Target sequence: MFLAPQELRTYFITTVTADRHRLFQLDRNATLLLNILETHRLKQTYALHAFVLMPDHVHLLLTPSPLISLEKSMQLIKGGFSFQLKSGKEVWARSYDSRRIEDRESFLNHETYTHLNPVKSKLSPTPAAYPYSSAALPHRTDPPPSHFR

Starting binder sequence: MSKAEILKKSLEKQIEIIDEGIEILAELLKHTMLPKEDLEMIKERAEELKEMLKKAGFNEEALEKIKNIVKATLEFISIVMELVIEDLEKQQ

Predicted structure:
Amino acid sequence: MFLAPQELRTYFITTVTADRHRLFQLDRNATLLLNILETHRLKQTYALHAFVLMPDHVHLLLTPSPLISLEKSMQLIKGGFSFQLKSGKEVWARSYDSRRIEDRESFLNHETYTHLNPVKSKLSPTPAAYPYSSAALPHRTDPPPSHFR
Amino acid sequence: MSKAEILKKSLEKQIEIIDEGIEILAELLKHTMLPKEDLEMIKERAEELKEMLKKAGFNEEALEKIKNIVKATLEFISIVMELVIEDLEKQQ
């Protein structure tokens, strides 16, 4: 069953590491999560429109496939990362925040927020200079849903 | 039994469950075109966990670290199992 484009649900996701551990200060950890995100994007589990891996939290702007729930998409990302990281400690805080994006203006605002996050946090002089952001990796993103264009 | 001995025995049983999950996944995957990379990673992790558990002895700190890795492994098996089962159901 196919949904009409306007029935697709786009979400802005914030997920935080357990105890605010700064996991993504280590390039190996950030690269692992970036590769997991890309793997599932290429499998079309979801369309991924923007992302940033801050040292202790992640923002995602994504549209799950009509066949796959947001919850399942998040299980694949977070559970896969926890498994592959092989951490002796808890990896993620217990839950994540999700917010449905209802219109084009909100989509653009959240995209901008995502890309400006490292600049505002003084981790990078420009959005494109932060290596773990879709601003630096535009080839690892998908176009917005057609109803937000 | 001490707290460490109870924990170690619990982890041994959970690793047996991981091994059973591996067997089930392997059998189910024979009937799909899904990639086997996740299964191979789970197999490798199961062997690593057995070695880690032997080396930990009854050290509580080491056993607690192993506990967290076992938990993530069991959760990942569940996630992969659901995907494989959903794929098999679509083939009907």
């Amino acid at each position: 069953m196919f949904l009409a484009p306007q029935e697709l649900r786009t979400y802005f996701i914030t997920t935080v590491t357990a105890d605010r551990h700064r996991l993504f200060q280590l390039d190996r950890n950030a690269t692992l999560l970036l590769n997991i995100l890309e793997t599932h994007r290429l499998k079309q589990t979801y369309a991924l429109h923007a992302f940033v891996l801050m040292p202790d939290h992640v923002h995602l702007l994504l549209t799950p496939s009509p066949l796959i729930s947001l919850e399942k998409s998040m299980q694949l990302i977070k559970g896969g990362f926890s498994f592959q990281l092989k951490s002796g400690k808890e990896v993620w805080a217990r839950s994540y925040d999700s917010r449905r994006i209802e219109d084009r203006e909100s989509f653009l605002n959240h995209e901008t927020y995502t890309h400006l996050n490292p600049v505002k946090s003084k981790l990078s002089p420009t959005p494109a200079a932060y290596p773990y952001s879709s601003a630096a990796l535009p080839h690892r993103t998908d176009p917005p849903p057609s109803h937000f264009r | 039994m001490s707290k460490a001995e109870i924990l170690k025995k619990s982890l041994e049983k959970q690793i047996e469950i991981i091994d059973e999950g591996i067997e089930i996944l392997a059998e189910l995957l024979k009937h799909t075109m899904l990639p086997k990379e996740d299964l191979e990673m789970i197999k490798e992790r199961a062997e690593e966990l057995k070695e880690m558990l032997k080396k930990a002895g009854f050290n509580e700190e080491a056993l607690e670290k192993i506990k967290n890795i076992v938990k993530a492994t069991l959760e990942f098996i569940s996630i992969v199992m659901e995907l494989v089962i959903e794929d098999l159901e679509k083939q009907q």

The target is a transposase IS200-like domain-containing protein from Acidobacteriaceae, possibly a single domain of it. The site centres on a target helix bearing Lys72, Leu76, Gly79, Gly80 and Phe83, and on the following loop from Lys86 to Glu90. Our 92-residue minibinder meets it with helices 2 and 3.

All structures and binding effects here come from computation, with no measurement behind them. Each variant is compared with the parent sequence, the best design up to that point, and every mutation is in the binder.

## Variant 1: position 76

Would you expect phenylalanine 76 to tyrosine to destabilise the complex?

Result: No, the complex is likely stabilised. On helix 3, Phe76 lies against target Gly80 and Phe83, and tyrosine also reaches target Gly79. Glycines leave the helix surface exposed, and the slightly longer aromatic side chain probably covers it better. Tyr76 is carried forward.

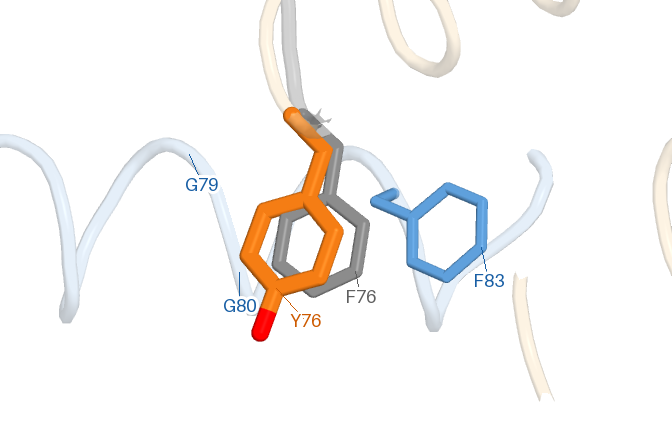
Phenylalanine 76 (gray) to tyrosine (orange), with target Gly79, Gly80 and Phe83 (blue). In every panel, a dashed line is a polar contact in that particular model; the text follows the consensus of the predictions, so the two can differ.

## Variant 2: positions 45 and 69

If you tried arginine 45 to lysine with isoleucine 69 to arginine, what would you anticipate?

Result: A steep decline in predicted binding. Arg45, on helix 2, hydrogen-bonds to the backbone of target Phe83 and rests against that residue and Lys86; lysine keeps only the Phe83 packing. On helix 3, Ile69 fits against target Lys86 and Ser87, which arginine merely grazes. Lost packing and a new positive charge near that lysine could both contribute.

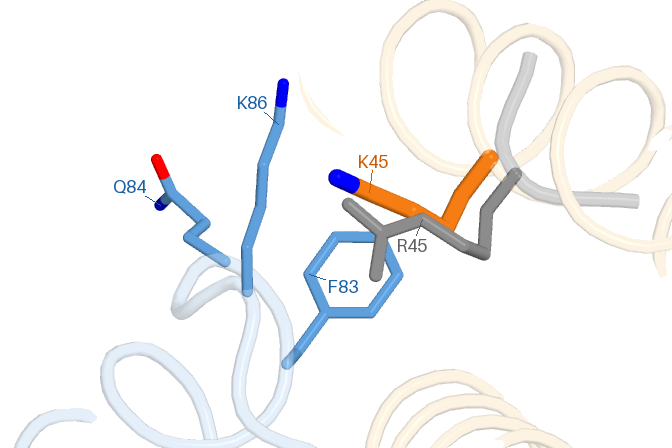
Arginine 45 to lysine, with target Phe83, Gln84 and Lys86.

## Variant 3: positions 33 and 72

If we swap methionine 33 to proline and alanine 72 to asparagine, does the binder hold on any differently?

Result: Yes, it is predicted to hold on better. Loop position 33 makes no lasting target contact either way, and Asn72 on helix 3 meets target Ser82 as alanine does. Nearby, binder Asn68 trades its backbone hydrogen bond with target Gly88 for bonds with Ser87 and Lys89, while binder Ile69 leaves Ser87. Better anchoring of the target loop, or a stiffer binder loop, may explain the gain. Both mutations join the parent sequence.

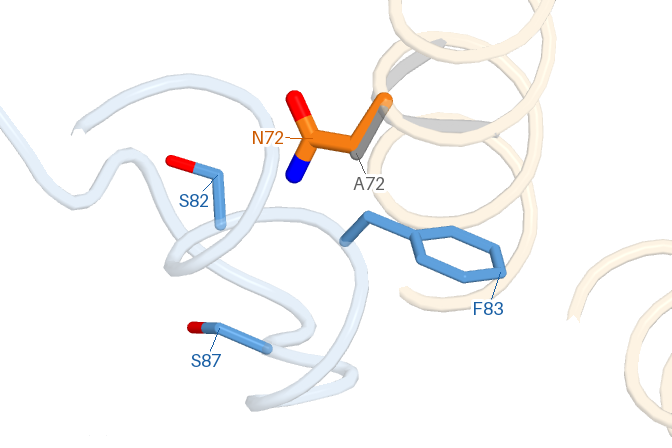
Alanine 72 to asparagine, with target Ser82, Phe83 and Ser87.

## Variant 4: positions 76 and 82

If we introduce tyrosine 76 to tryptophan and glutamate 82 to methionine, should the binder improve?

Result: No, expect no meaningful change. The larger ring keeps tyrosine's contacts and adds target Leu76, while methionine, further along helix 3, gives up the salt bridge to target Lys72. The effects may cancel, or both may be small. The parent sequence stays.

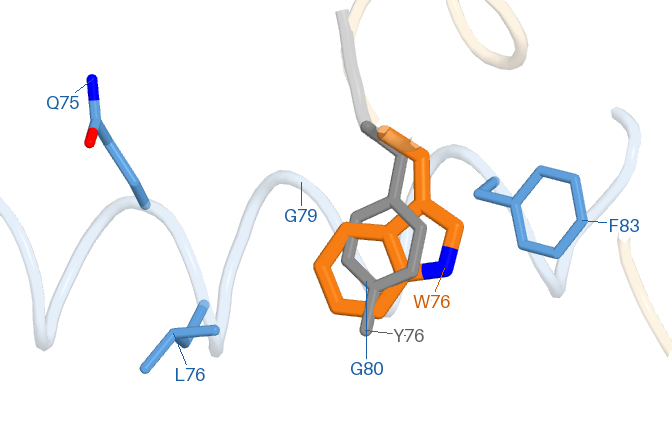
Tyrosine 76 to tryptophan, with target Gln75, Leu76, Gly79, Gly80 and Phe83.

## Variant 5: positions 38 and 71

Is the interaction likely to be reinforced by aspartate 38 to serine with lysine 71 to glutamate?

Result: No, it is likely undermined. Asp38 on helix 2 only brushes target Lys43, and serine loses touch. Lys71 on helix 3 forms a salt bridge with target Glu90, which reversing the charge removes, plausibly the larger cost. Binder Tyr76 also slips off target Gly79.

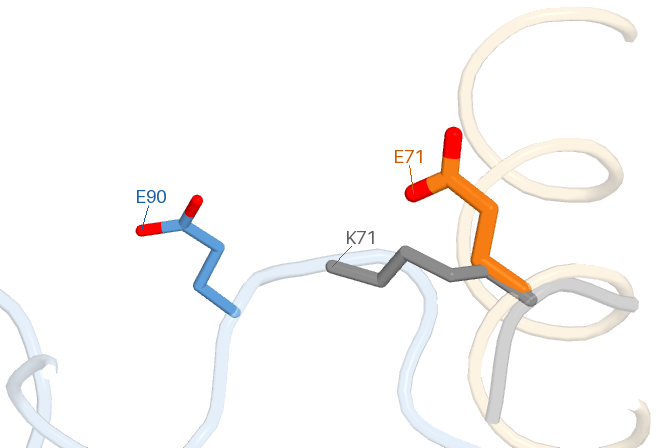
Lysine 71 to glutamate, with target Glu90.

## Variant 6: positions 48 and 68

Would you expect glutamate 48 to lysine with asparagine 68 to serine to destabilise the complex?

Result: Yes, it is likely destabilised a great deal. Position 48 on helix 2 loses its salt bridge to target Lys86, which now lies near the like charge of binder Arg45. On helix 3, the shorter Ser68 still bonds to target Ser87 and touches Gly88, but loses both its bond and its packing with Lys89.

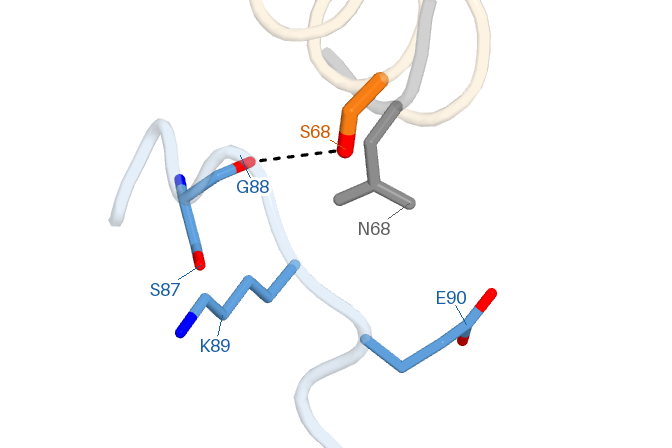
Asparagine 68 to serine, with target Ser87, Gly88, Lys89 and Glu90.

## Variant 7: positions 69 and 76

What would you anticipate from isoleucine 69 to tryptophan with tyrosine 76 to glutamate?

Result: A severe decline in predicted binding. The variant cannot be placed reliably on the target, so its contacts are unknown. Tryptophan may crowd target Lys86, and glutamate puts a charge where a ring covered the target's glycines and Phe83.

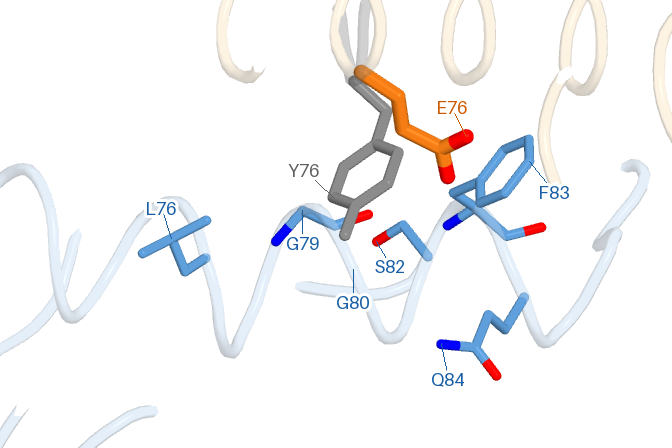
Tyrosine 76 to glutamate, laid onto the parent's pose, with target Leu76, Gly79, Gly80, Ser82, Phe83 and Gln84.

## Variant 8: positions 45 and 79

With arginine 45 to asparagine and isoleucine 79 to methionine, does the binder's hold change?

Result: Yes, it is predicted to loosen. The short Asn45 still touches target Phe83 but loses the backbone bond and the contact with Lys86. Met79 on helix 3 meets target Gln75 and Leu76 as isoleucine does, though binder Tyr76 leaves target Gly79. Either shorter reach at 45 or altered packing around 79 could be responsible.

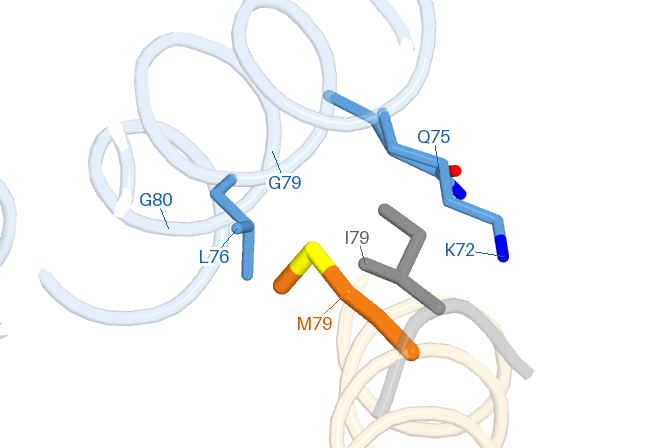
Isoleucine 79 to methionine, with target Lys72, Gln75, Leu76, Gly79 and Gly80.

## Variant 9: positions 42 and 69

Should we expect an improvement from isoleucine 42 to valine with isoleucine 69 to threonine?

Result: No, expect a sharp decline. Val42 on helix 2 preserves the contact with target Phe83. The smaller, more polar Thr69 abandons target Lys86 and scarcely reaches Gly88. Binder Asn68 falls back to bonding with Gly88 alone, and binder Arg45 sits close to the like-charged Lys86.

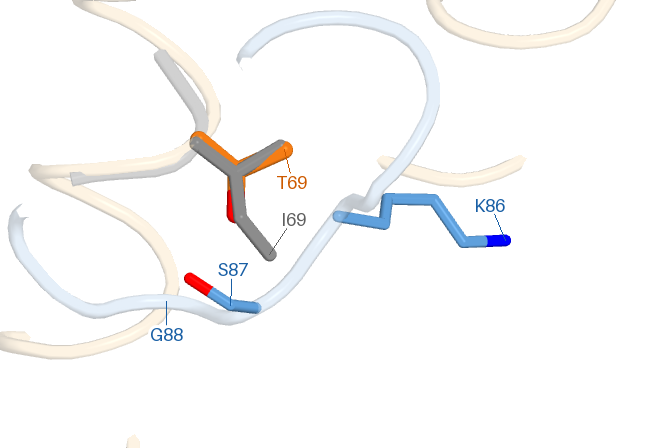
Isoleucine 69 to threonine, with target Lys86, Ser87 and Gly88.

## Variant 10: position 48

Is glutamate 48 to lysine, on its own, likely to reinforce the interaction?

Result: No, it is likely weakened. The salt bridge to target Lys86 gives way to a glancing contact between like charges. The drop is smaller than in variant 6, suggesting that Ser68 adds to the damage there.

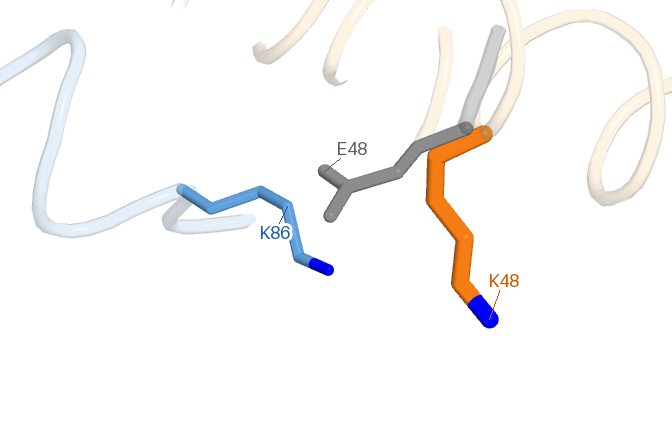
Glutamate 48 to lysine, with target Lys86.

## Variant 11: positions 42 and 65

Would isoleucine 42 to valine with lysine 65 to proline destabilise the complex?

Result: No, stability likely stays the same. Valine again meets target Phe83. Lys65, early in helix 3, leans on target Gly88, and proline nearly loses that apparently dispensable contact. With Val42 tolerated here, Thr69 becomes the likelier cause of the decline in variant 9. Neither mutation is kept.

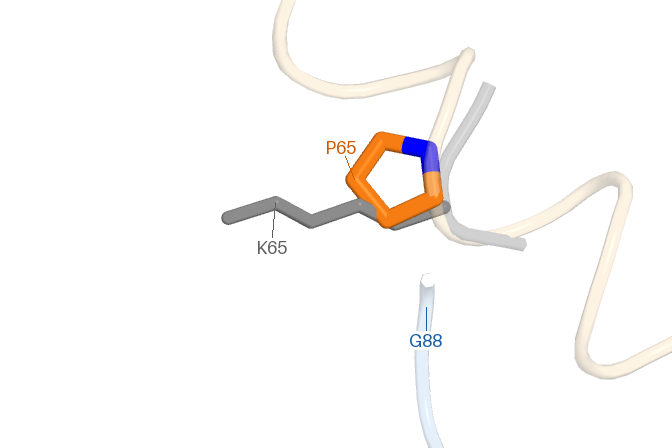
Lysine 65 to proline, with target Gly88.

## Variant 12: positions 71 and 79

If you tried lysine 71 to asparagine with isoleucine 79 to arginine, what outcome would you anticipate?

Result: A large decline in predicted binding. No dependable bound arrangement emerges, so we can only reason from the parent sequence. Asparagine cannot form the salt bridge to target Glu90, and arginine brings charge to a hydrophobic contact with target Leu76.

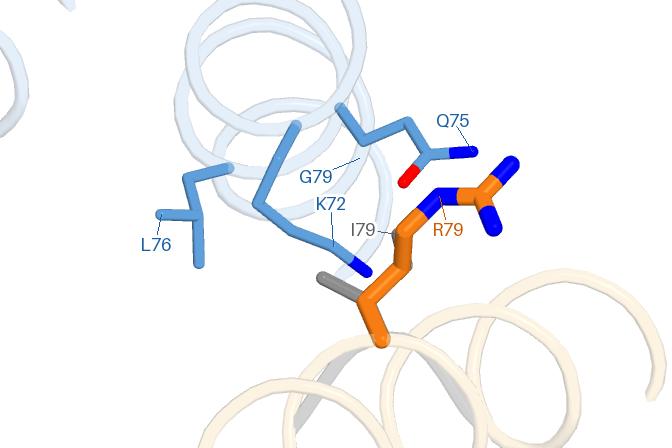
Isoleucine 79 to arginine, laid onto the parent's pose, with target Lys72, Gln75, Leu76 and Gly79.

## Variant 13: position 45

If we swap arginine 45 to methionine, does the binder hold on any differently?

Result: Not really; its predicted hold is much as before. Methionine loses the backbone hydrogen bond but lies against both target Phe83 and Lys86, whereas lysine and asparagine here kept only Phe83. Spanning the two may matter more than the bond. Arg45 remains.

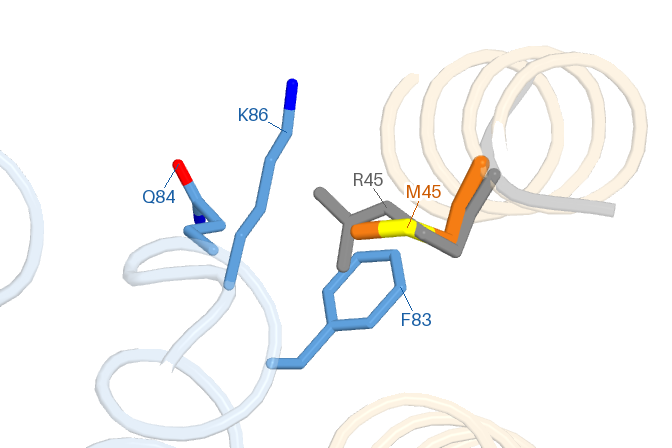
Arginine 45 to methionine, with target Phe83, Gln84 and Lys86.

## Variant 14: positions 6 and 90

If we introduce isoleucine 6 to lysine and lysine 90 to arginine, should the binder improve?

Result: Yes, improvement is expected. Position 6 on helix 1 has no persistent target contact, and position 90 on helix 3 only skims target Leu67, before and after. The contacts do not explain the gain. Both mutations are carried forward.

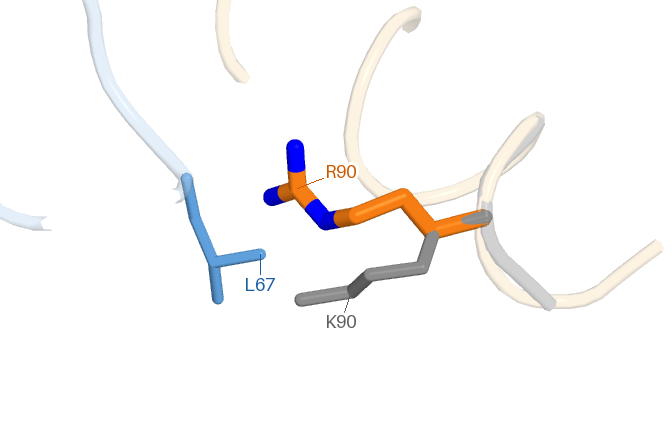
Lysine 90 to arginine, with target Leu67.

## Variant 15: positions 69 and 73

Is the interaction likely to be reinforced by isoleucine 69 to tyrosine with threonine 73 to alanine?

Result: No, it is likely undermined. Yet Tyr69 extends from target Lys86 to Ser87 and Gly88, and Ala73 on helix 3 still touches target Phe83. Binder Met52 and Leu83 even gain contact with target Lys86 and Ile68, respectively. The contacts leave the decline unexplained; touching more residues need not mean fitting better.

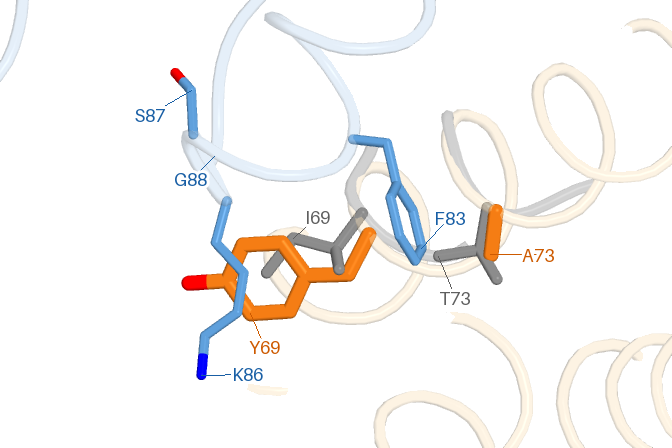
Isoleucine 69 to tyrosine and threonine 73 to alanine, with target Phe83, Lys86, Ser87 and Gly88.

## Variant 16: positions 48 and 72

Would you expect glutamate 48 to aspartate with asparagine 72 to aspartate to destabilise the complex?

Result: No, stability is likely unchanged. Asp48 retains the salt bridge to target Lys86, and Asp72 still meets target Ser82. Binder Asn68 shifts its bonding from target Ser87 and Lys89 to Gly88, so that exact pattern seems inessential. The parent sequence stays.

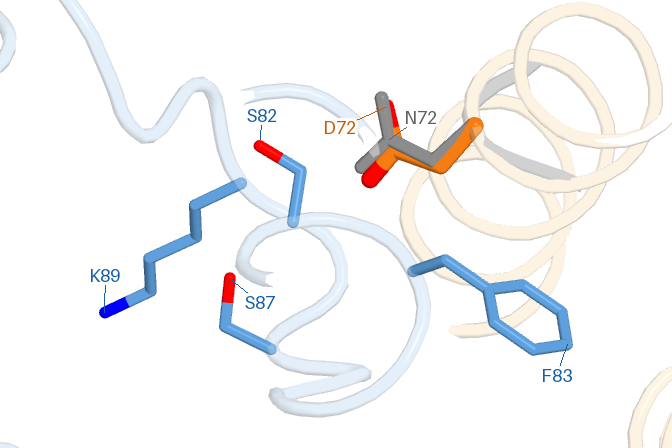
Asparagine 72 to aspartate, with target Ser82, Phe83, Ser87 and Lys89.

## What does this target want from a binder?

The best design is variant 14, carrying Lys6, Pro33, Asn72, Tyr76 and Arg90. It is predicted to bind far better than the starting binder, with a confidently modelled interface.

Final binder sequence: MSKAEKLKKSLEKQIEIIDEGIEILAELLKHTPLPKEDLEMIKERAEELKEMLKKAGFNEEALEKIKNIVKNTLEYISIVMELVIEDLERQQ

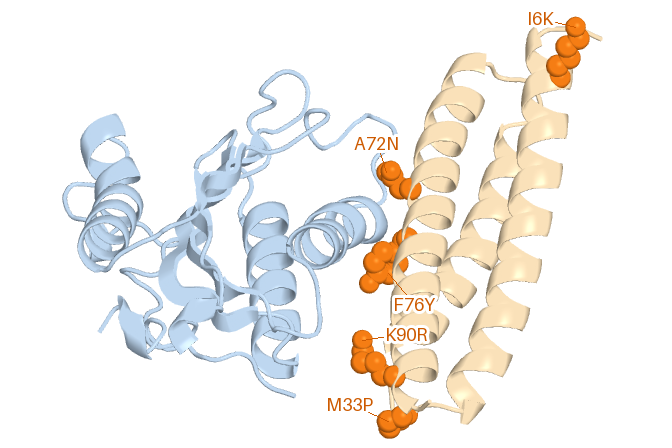
The final complex, with the target pale blue, the binder pale orange and side chains that differ from the start as orange spheres.

Along the target helix, the predictions favor an aromatic at binder position 76, with tyrosine preferred to phenylalanine, and hydrophobic Ile79 against target Leu76. Binder Met41, Ile42 and Thr73 help enclose target Phe83, while position 45 suits a long side chain, arginine or methionine, that spans Phe83 and Lys86.

At the target loop, they favor an acid at binder position 48 for Lys86, binder Lys71 for Glu90, and binder Asn68 for the exposed backbone. Binder Ile69 looks worth keeping: every variant replacing it fares worse, although each carries a second mutation.

The predictions argue against reversing the charges at binder positions 48 and 71 or putting charge at 76 and 79, though only the reversal at 48 is tested alone. Binder positions 42, 65 and 82 appear more forgiving.